# Nanobody substitutions against the enamine deaminase RidA

The target is RidA from Alphaproteobacteria: MPLSRGVAAGGFIFVSGQLGFGPDGELVEGGVSVQTQKTLLNIEAILQQAGATLDDVVKVTGWLASETDFPLFNEVYGAFFKFSPPARSMVVSKLLIPGALVELEAVAVCKT

The starting nanobody, numbered sequentially along its chain: EVQLVESGGGLVQAGGSLRLSCVASGIDSSRGFIAWYRQPPGNERDWVATIIKDVTLRADSVKGRFTVSRDNAKNTLYLQMNSLEPEDTATYYCWDFDVSIWGQGTLVTVSS

Every structure here, and every rise, fall or lack of change in binding, is computed rather than measured.

## The binding loops

Q: Do F33L and I52M together raise predicted binding?

A: They don't; they lower it. In the starting design, the first parent, binder Phe33 in CDR1 rests on target Leu41, while binder Ile52 in CDR2 meets target Gln37, Leu41 and Phe80. The variant has no reliable placement, and neither substitution can be blamed alone.

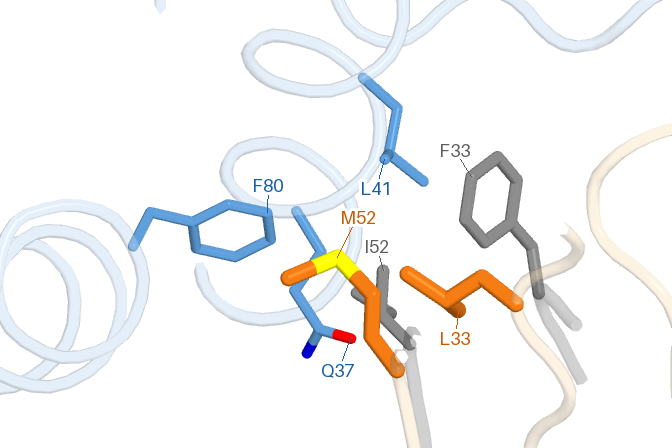
F33L and I52M near target Gln37, Leu41 and Phe80, with old side chains gray, new ones orange and target residues blue. Only one of the repeated predictions is pictured each time, with dashes for its possible hydrogen bonds; the text goes by what most predictions agree on, which may be fewer bonds.

Q: Gain, loss or no change from S100D?

A: A predicted loss. The parent's Ser100, in CDR3, lies against target Pro23 and Asp24. The variant cannot be placed with confidence, but repulsion between the new aspartate and target Asp24 is a plausible cause.

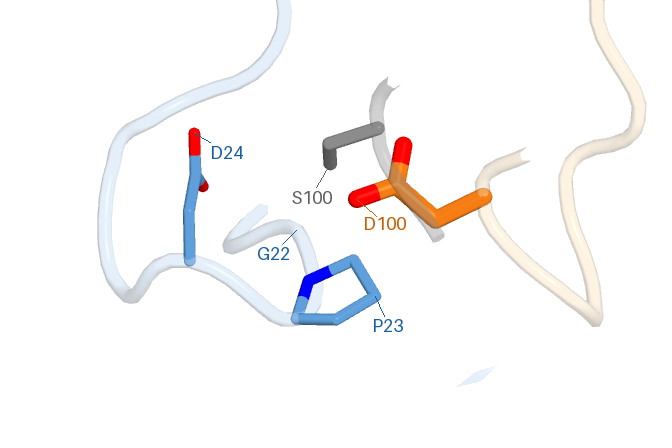
S100D beside target Gly22, Pro23 and Asp24.

Q: With I52T and V55I, would you expect a stronger or weaker binder?

A: Stronger, by prediction, and this variant becomes the parent. In CDR2, the larger Ile55 keeps valine's contact with target Ala79 and also reaches Phe80. Binder Thr52 has no steady partner, and binder Lys53 loses its salt bridge to target Glu44. The added hydrophobic contact may outweigh these losses, though the two substitutions are not separated.

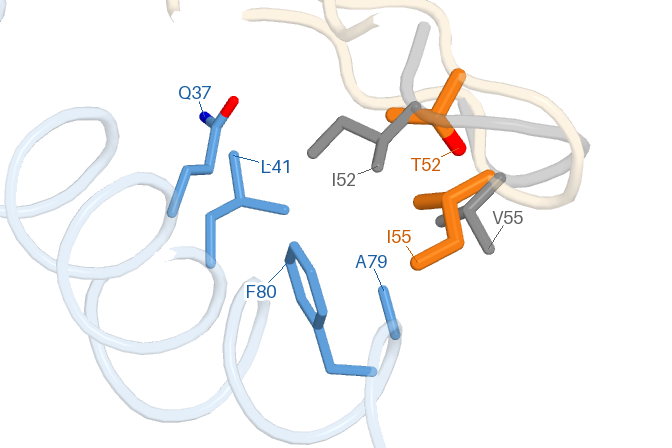
I52T and V55I with target Gln37, Leu41, Ala79 and Phe80.

## Target helices and neighboring loops

Q: Do L57A and F97Y raise predicted binding?

A: No, they lower it, and the nanobody sits differently. Binder position 57 trades target Gln37, Val76 and Ala79 for Gly30. The parent's Phe97 covers target Val34, Gln37, Lys38 and Leu41, whereas the new tyrosine meets target Val28 and Glu29, hydrogen-bonding to the latter's backbone. These loop contacts seem a poor exchange for packing on the helices.

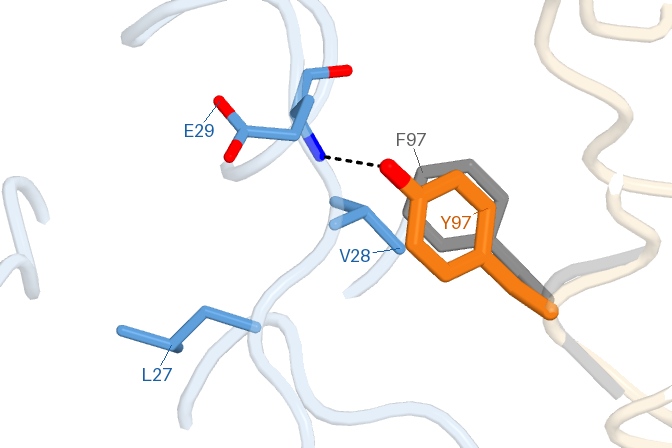
F97Y near target Leu27, Val28 and Glu29, with the old binder laid onto the new pose.

Q: Gain, loss or no change from V99P with S100T?

A: A large predicted loss, with no dependable pose. In the parent, Val99 grazes target Pro23, and Ser100 hydrogen-bonds to target Asp24. Proline restricts the backbone and threonine adds a branch, so either might distort CDR3.

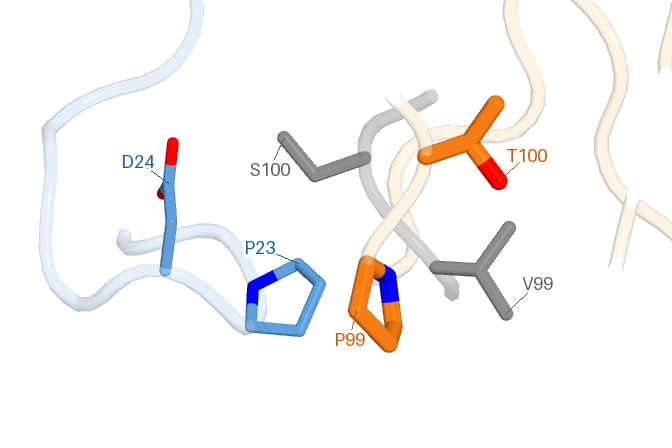
V99P and S100T near target Pro23 and Asp24, with the variant laid onto the parent's pose.

Q: Would L57E with S100P make a stronger or weaker binder?

A: Far weaker in the prediction, which finds no clear placement. Glutamate brings a charge to where binder Leu57 meets the nonpolar target residues Val76 and Ala79. Proline replaces the binder serine that bonds to target Asp24. Either could be costly.

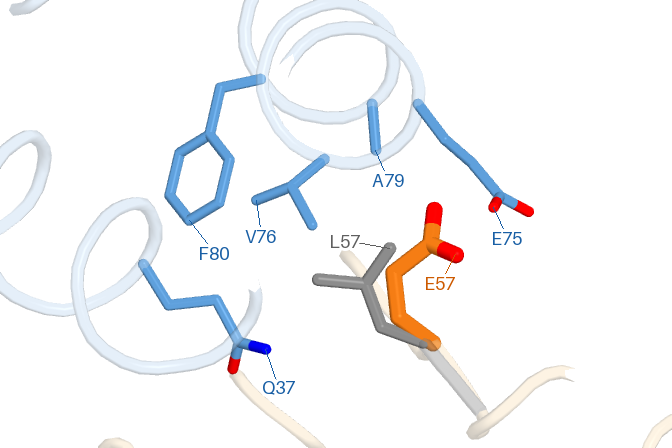
L57E near target Gln37, Glu75, Val76, Ala79 and Phe80, with the variant laid onto the parent's pose.

Q: Do F33L and D98W improve predicted binding?

A: They don't; it falls sharply, and the pose is uncertain. The parent's Phe33 touches target Leu41 and Phe80, while its Asp98, in CDR3, only brushes target Pro23 and Lys38. Tryptophan may be too bulky there, but the leucine could also contribute.

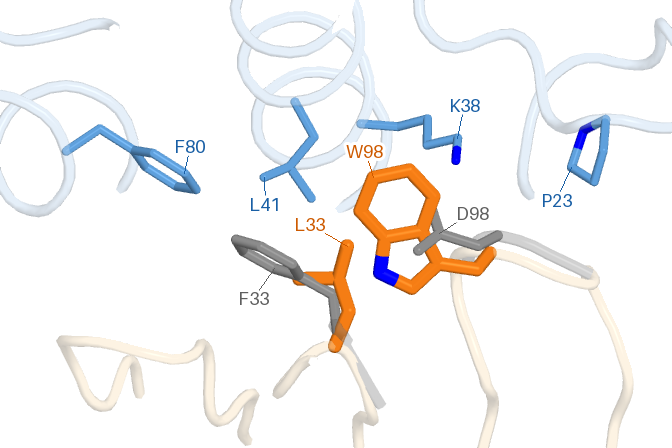
F33L and D98W with target Pro23, Lys38, Leu41 and Phe80.

Q: Gain, loss or no change from D54E with D98S?

A: A large computed loss, without a trustworthy pose. Binder Asp54 in CDR2 hardly reaches target Lys82, and binder Asp98 is similarly peripheral. Such faint contacts do not explain the drop.

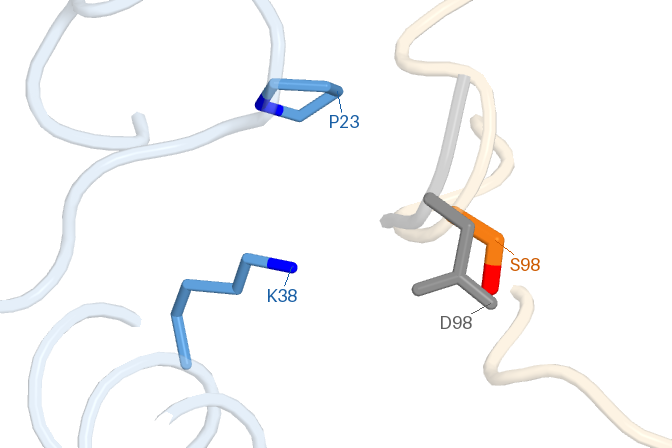
D98S near target Pro23 and Lys38, with the variant laid onto the parent's pose.

Q: Given F33I and S100N, would you call the binder stronger or weaker?

A: Weaker, as modelled. Binder Ile33 keeps target Leu41 but loses Phe80. Binder Asn100 retains the contact with target Pro23 and the hydrogen bond to Asp24, but no longer packs against that aspartate. Binder Trp47 and Leu57 also lose target Gln37 and Ala79, respectively, suggesting a loosening that spreads beyond the substituted sites.

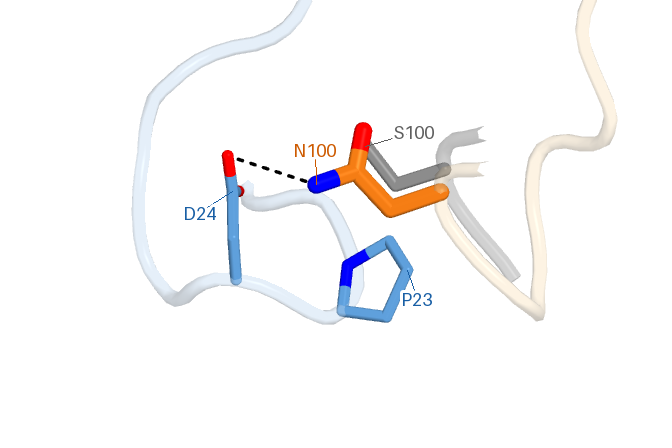
S100N beside target Pro23 and Asp24.

Q: Does L57T raise predicted binding?

A: It doesn't; it lowers it greatly, leaving no reliable placement. The parent's Leu57, in CDR2, spans two target helices, touching Gln37 on one and Val76 and Ala79 on the other. Threonine is probably too short and polar for this role, a reading that also fits the variants with alanine or glutamate here.

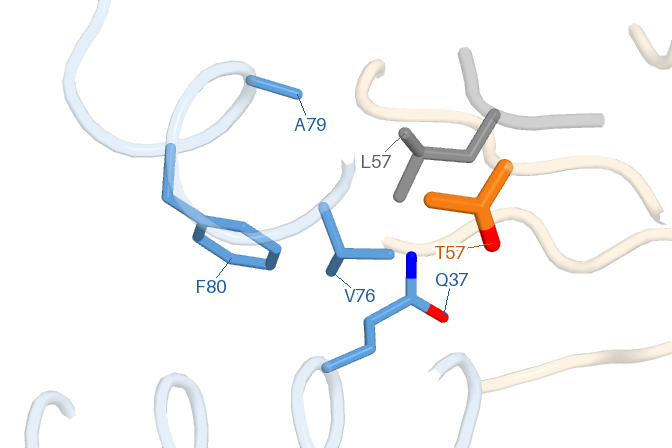
L57T with target Gln37, Val76, Ala79 and Phe80.

## Around target Lys38 and Leu41

Q: Gain, loss or no change from F97L with D98E?

A: A large predicted loss, with the pose unresolved. The parent's Phe97 lies along the target helix from Val34 to Leu41, and its backbone hydrogen-bonds to target Lys38. Leucine may cover less of that surface, although the effect of lengthening binder Asp98 is not separated here.

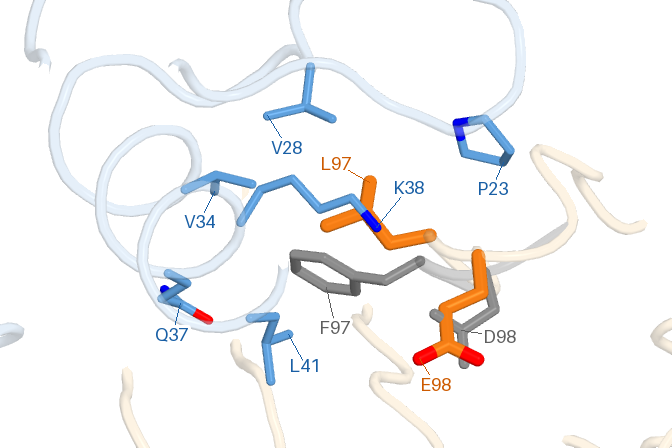
F97L and D98E with target Pro23, Val34, Gln37, Lys38 and Leu41.

Q: Would F97Y with S100Y give a stronger or weaker binder?

A: Far weaker, by prediction, and it cannot be placed reliably. One substitution adds a hydroxyl to the binder ring lying against the target helix; the other puts a large ring where a small serine bonds to target Asp24. Crowding at either site could be responsible.

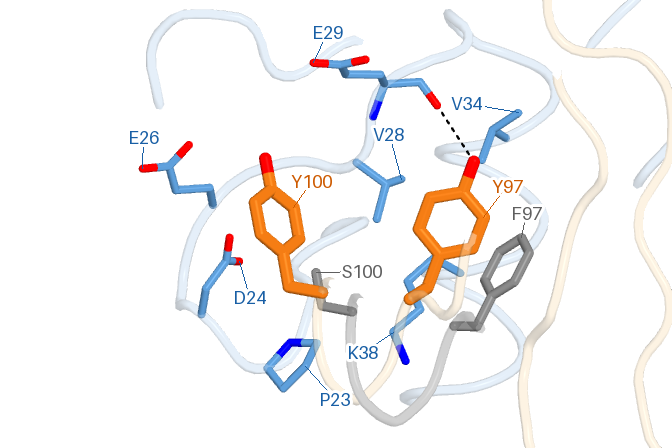
F97Y and S100Y with target Pro23, Asp24, Val28, Glu29, Val34 and Lys38.

Q: Do T52Y and S100G raise predicted binding?

A: They do, and both pass into the new parent. Where threonine has no lasting contact, binder Tyr52 lies against target Leu41 and Phe80 and hydrogen-bonds to Glu44. Binder Lys53 regains its salt bridge to that glutamate. Binder Phe33 picks up target Gln37, while binder Phe97 loses target Gln37 and Leu41. Binder Gly100 gives up the bond to target Asp24 and only skims Pro23. Tyrosine's ring and hydroxyl seem well matched to a hydrophobic patch with an acidic rim, but glycine's share of the gain is unknown.

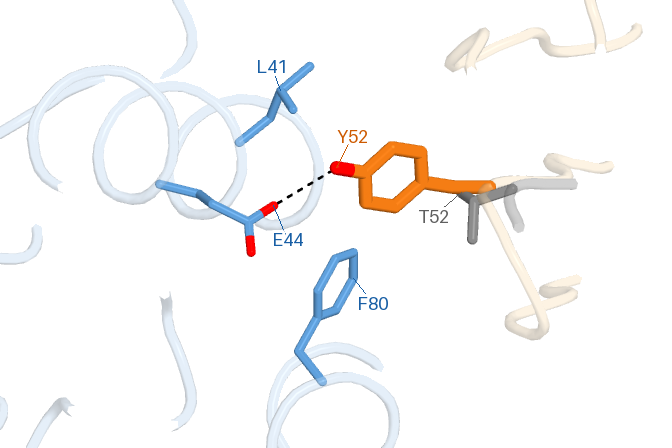
T52Y with target Leu41, Glu44 and Phe80.

Q: Gain, loss or no change from F97V?

A: A large predicted loss. Binder Val97 still touches target Lys38, but loses phenylalanine's backbone hydrogen bond to it and the contact with target Val34. This single substitution suggests that the ring both covers the helix and helps position the CDR3 backbone.

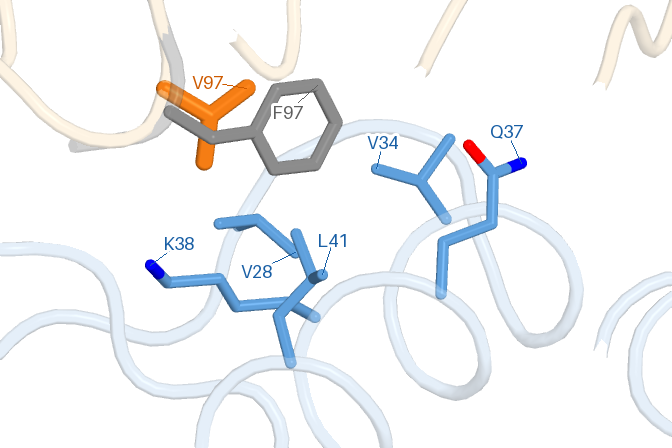
F97V with target Val28, Val34, Gln37, Lys38 and Leu41.

Q: With F33V, would you expect a stronger or weaker binder?

A: Stronger, as computed, so this becomes the parent. Binder Val33 keeps target Leu41 and lets go of Gln37. Binder Phe97 recovers both of those target residues, and binder Tyr52 now packs against target Glu44, although a salt bridge from binder Asp98 to target Lys38 is lost. The smaller side chain may let the two rings settle. The earlier leucine and isoleucine variants lack Tyr52 and carry second substitutions, so they are not direct comparisons.

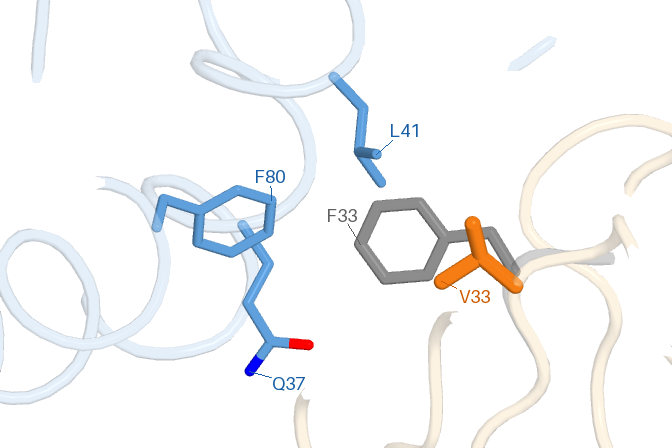
F33V with target Gln37, Leu41 and Phe80.

## Binder positions 30, 54 and 98

Q: Do D54Q and D98Q raise predicted binding?

A: They don't; it is about level, and the parent stays. Binder Gln54 loses a faint touch on target Lys82, and binder Gln98 brushes target Pro23 but no longer Lys38. Neither negative charge appears essential in this parent.

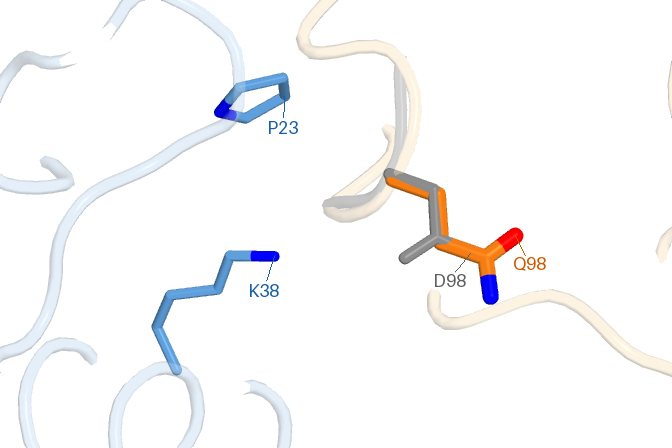
D98Q near target Pro23 and Lys38.

Q: Gain, loss or no change from S30E with D98E?

A: Essentially no predicted change, so neither is kept. Binder position 30, in CDR1, has no steady target contact before or after. Binder Glu98 grazes only target Pro23, where aspartate also grazes Lys38, so little changes at the interface.

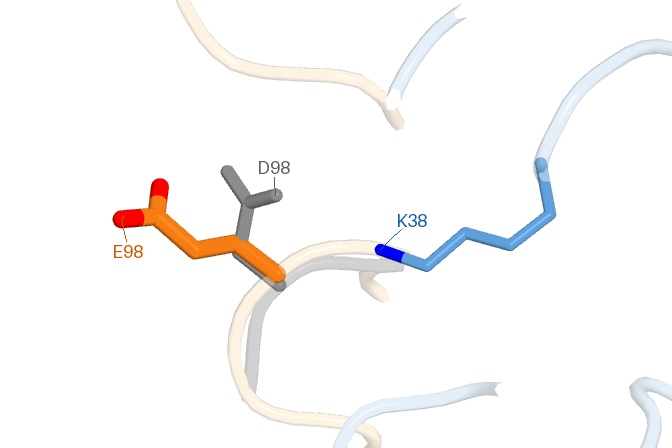
D98E near target Lys38.

## The whole interface

The best design carries F33V, T52Y (isoleucine at the start), V55I and S100G, and is predicted to bind far better than the starting nanobody, with a confidently modelled interface.

Its sequence: EVQLVESGGGLVQAGGSLRLSCVASGIDSSRGVIAWYRQPPGNERDWVATIYKDITLRADSVKGRFTVSRDNAKNTLYLQMNSLEPEDTATYYCWDFDVGIWGQGTLVTVSS

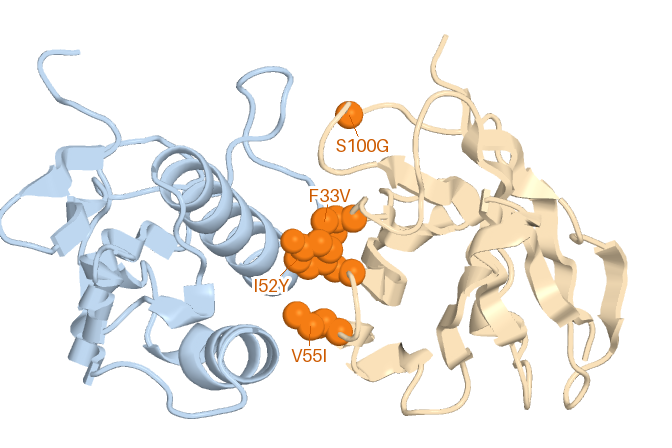
The final complex, with the target pale blue, the binder pale orange and side chains that differ from the start as orange spheres.

Q: What does this target want from a binder?

A: The predictions favor hydrophobic coverage of the target's helices. The clearest evidence is for binder Phe97, against target Val34, Gln37, Lys38 and Leu41, and binder Leu57, against target Gln37, Val76 and Ala79. A small valine is favored at binder position 33 when Tyr52 is present. That tyrosine reaches target Leu41, Glu44 and Phe80, and binder Ile55 covers target Ala79 and Phe80, though each arrives with a second substitution.

Polar contacts surround this core: binder Lys53 pairs with target Glu44, binder Thr50 bonds to target Gln37, and the nanobody framework's Tyr37 and Arg45 hold target Glu29. No variant substitutes these residues.

The predictions disfavor short or polar side chains at binder position 57, replacement of Phe97, and aspartate at position 100. Variants that put proline or extra aromatic bulk into CDR3 also fare badly, though always with two substitutions at once. Binder positions 30, 54 and 98 accept the polar replacements tried in the final parent, but earlier variants involving 54 or 98 lose heavily, so that tolerance may depend on the surrounding sequence.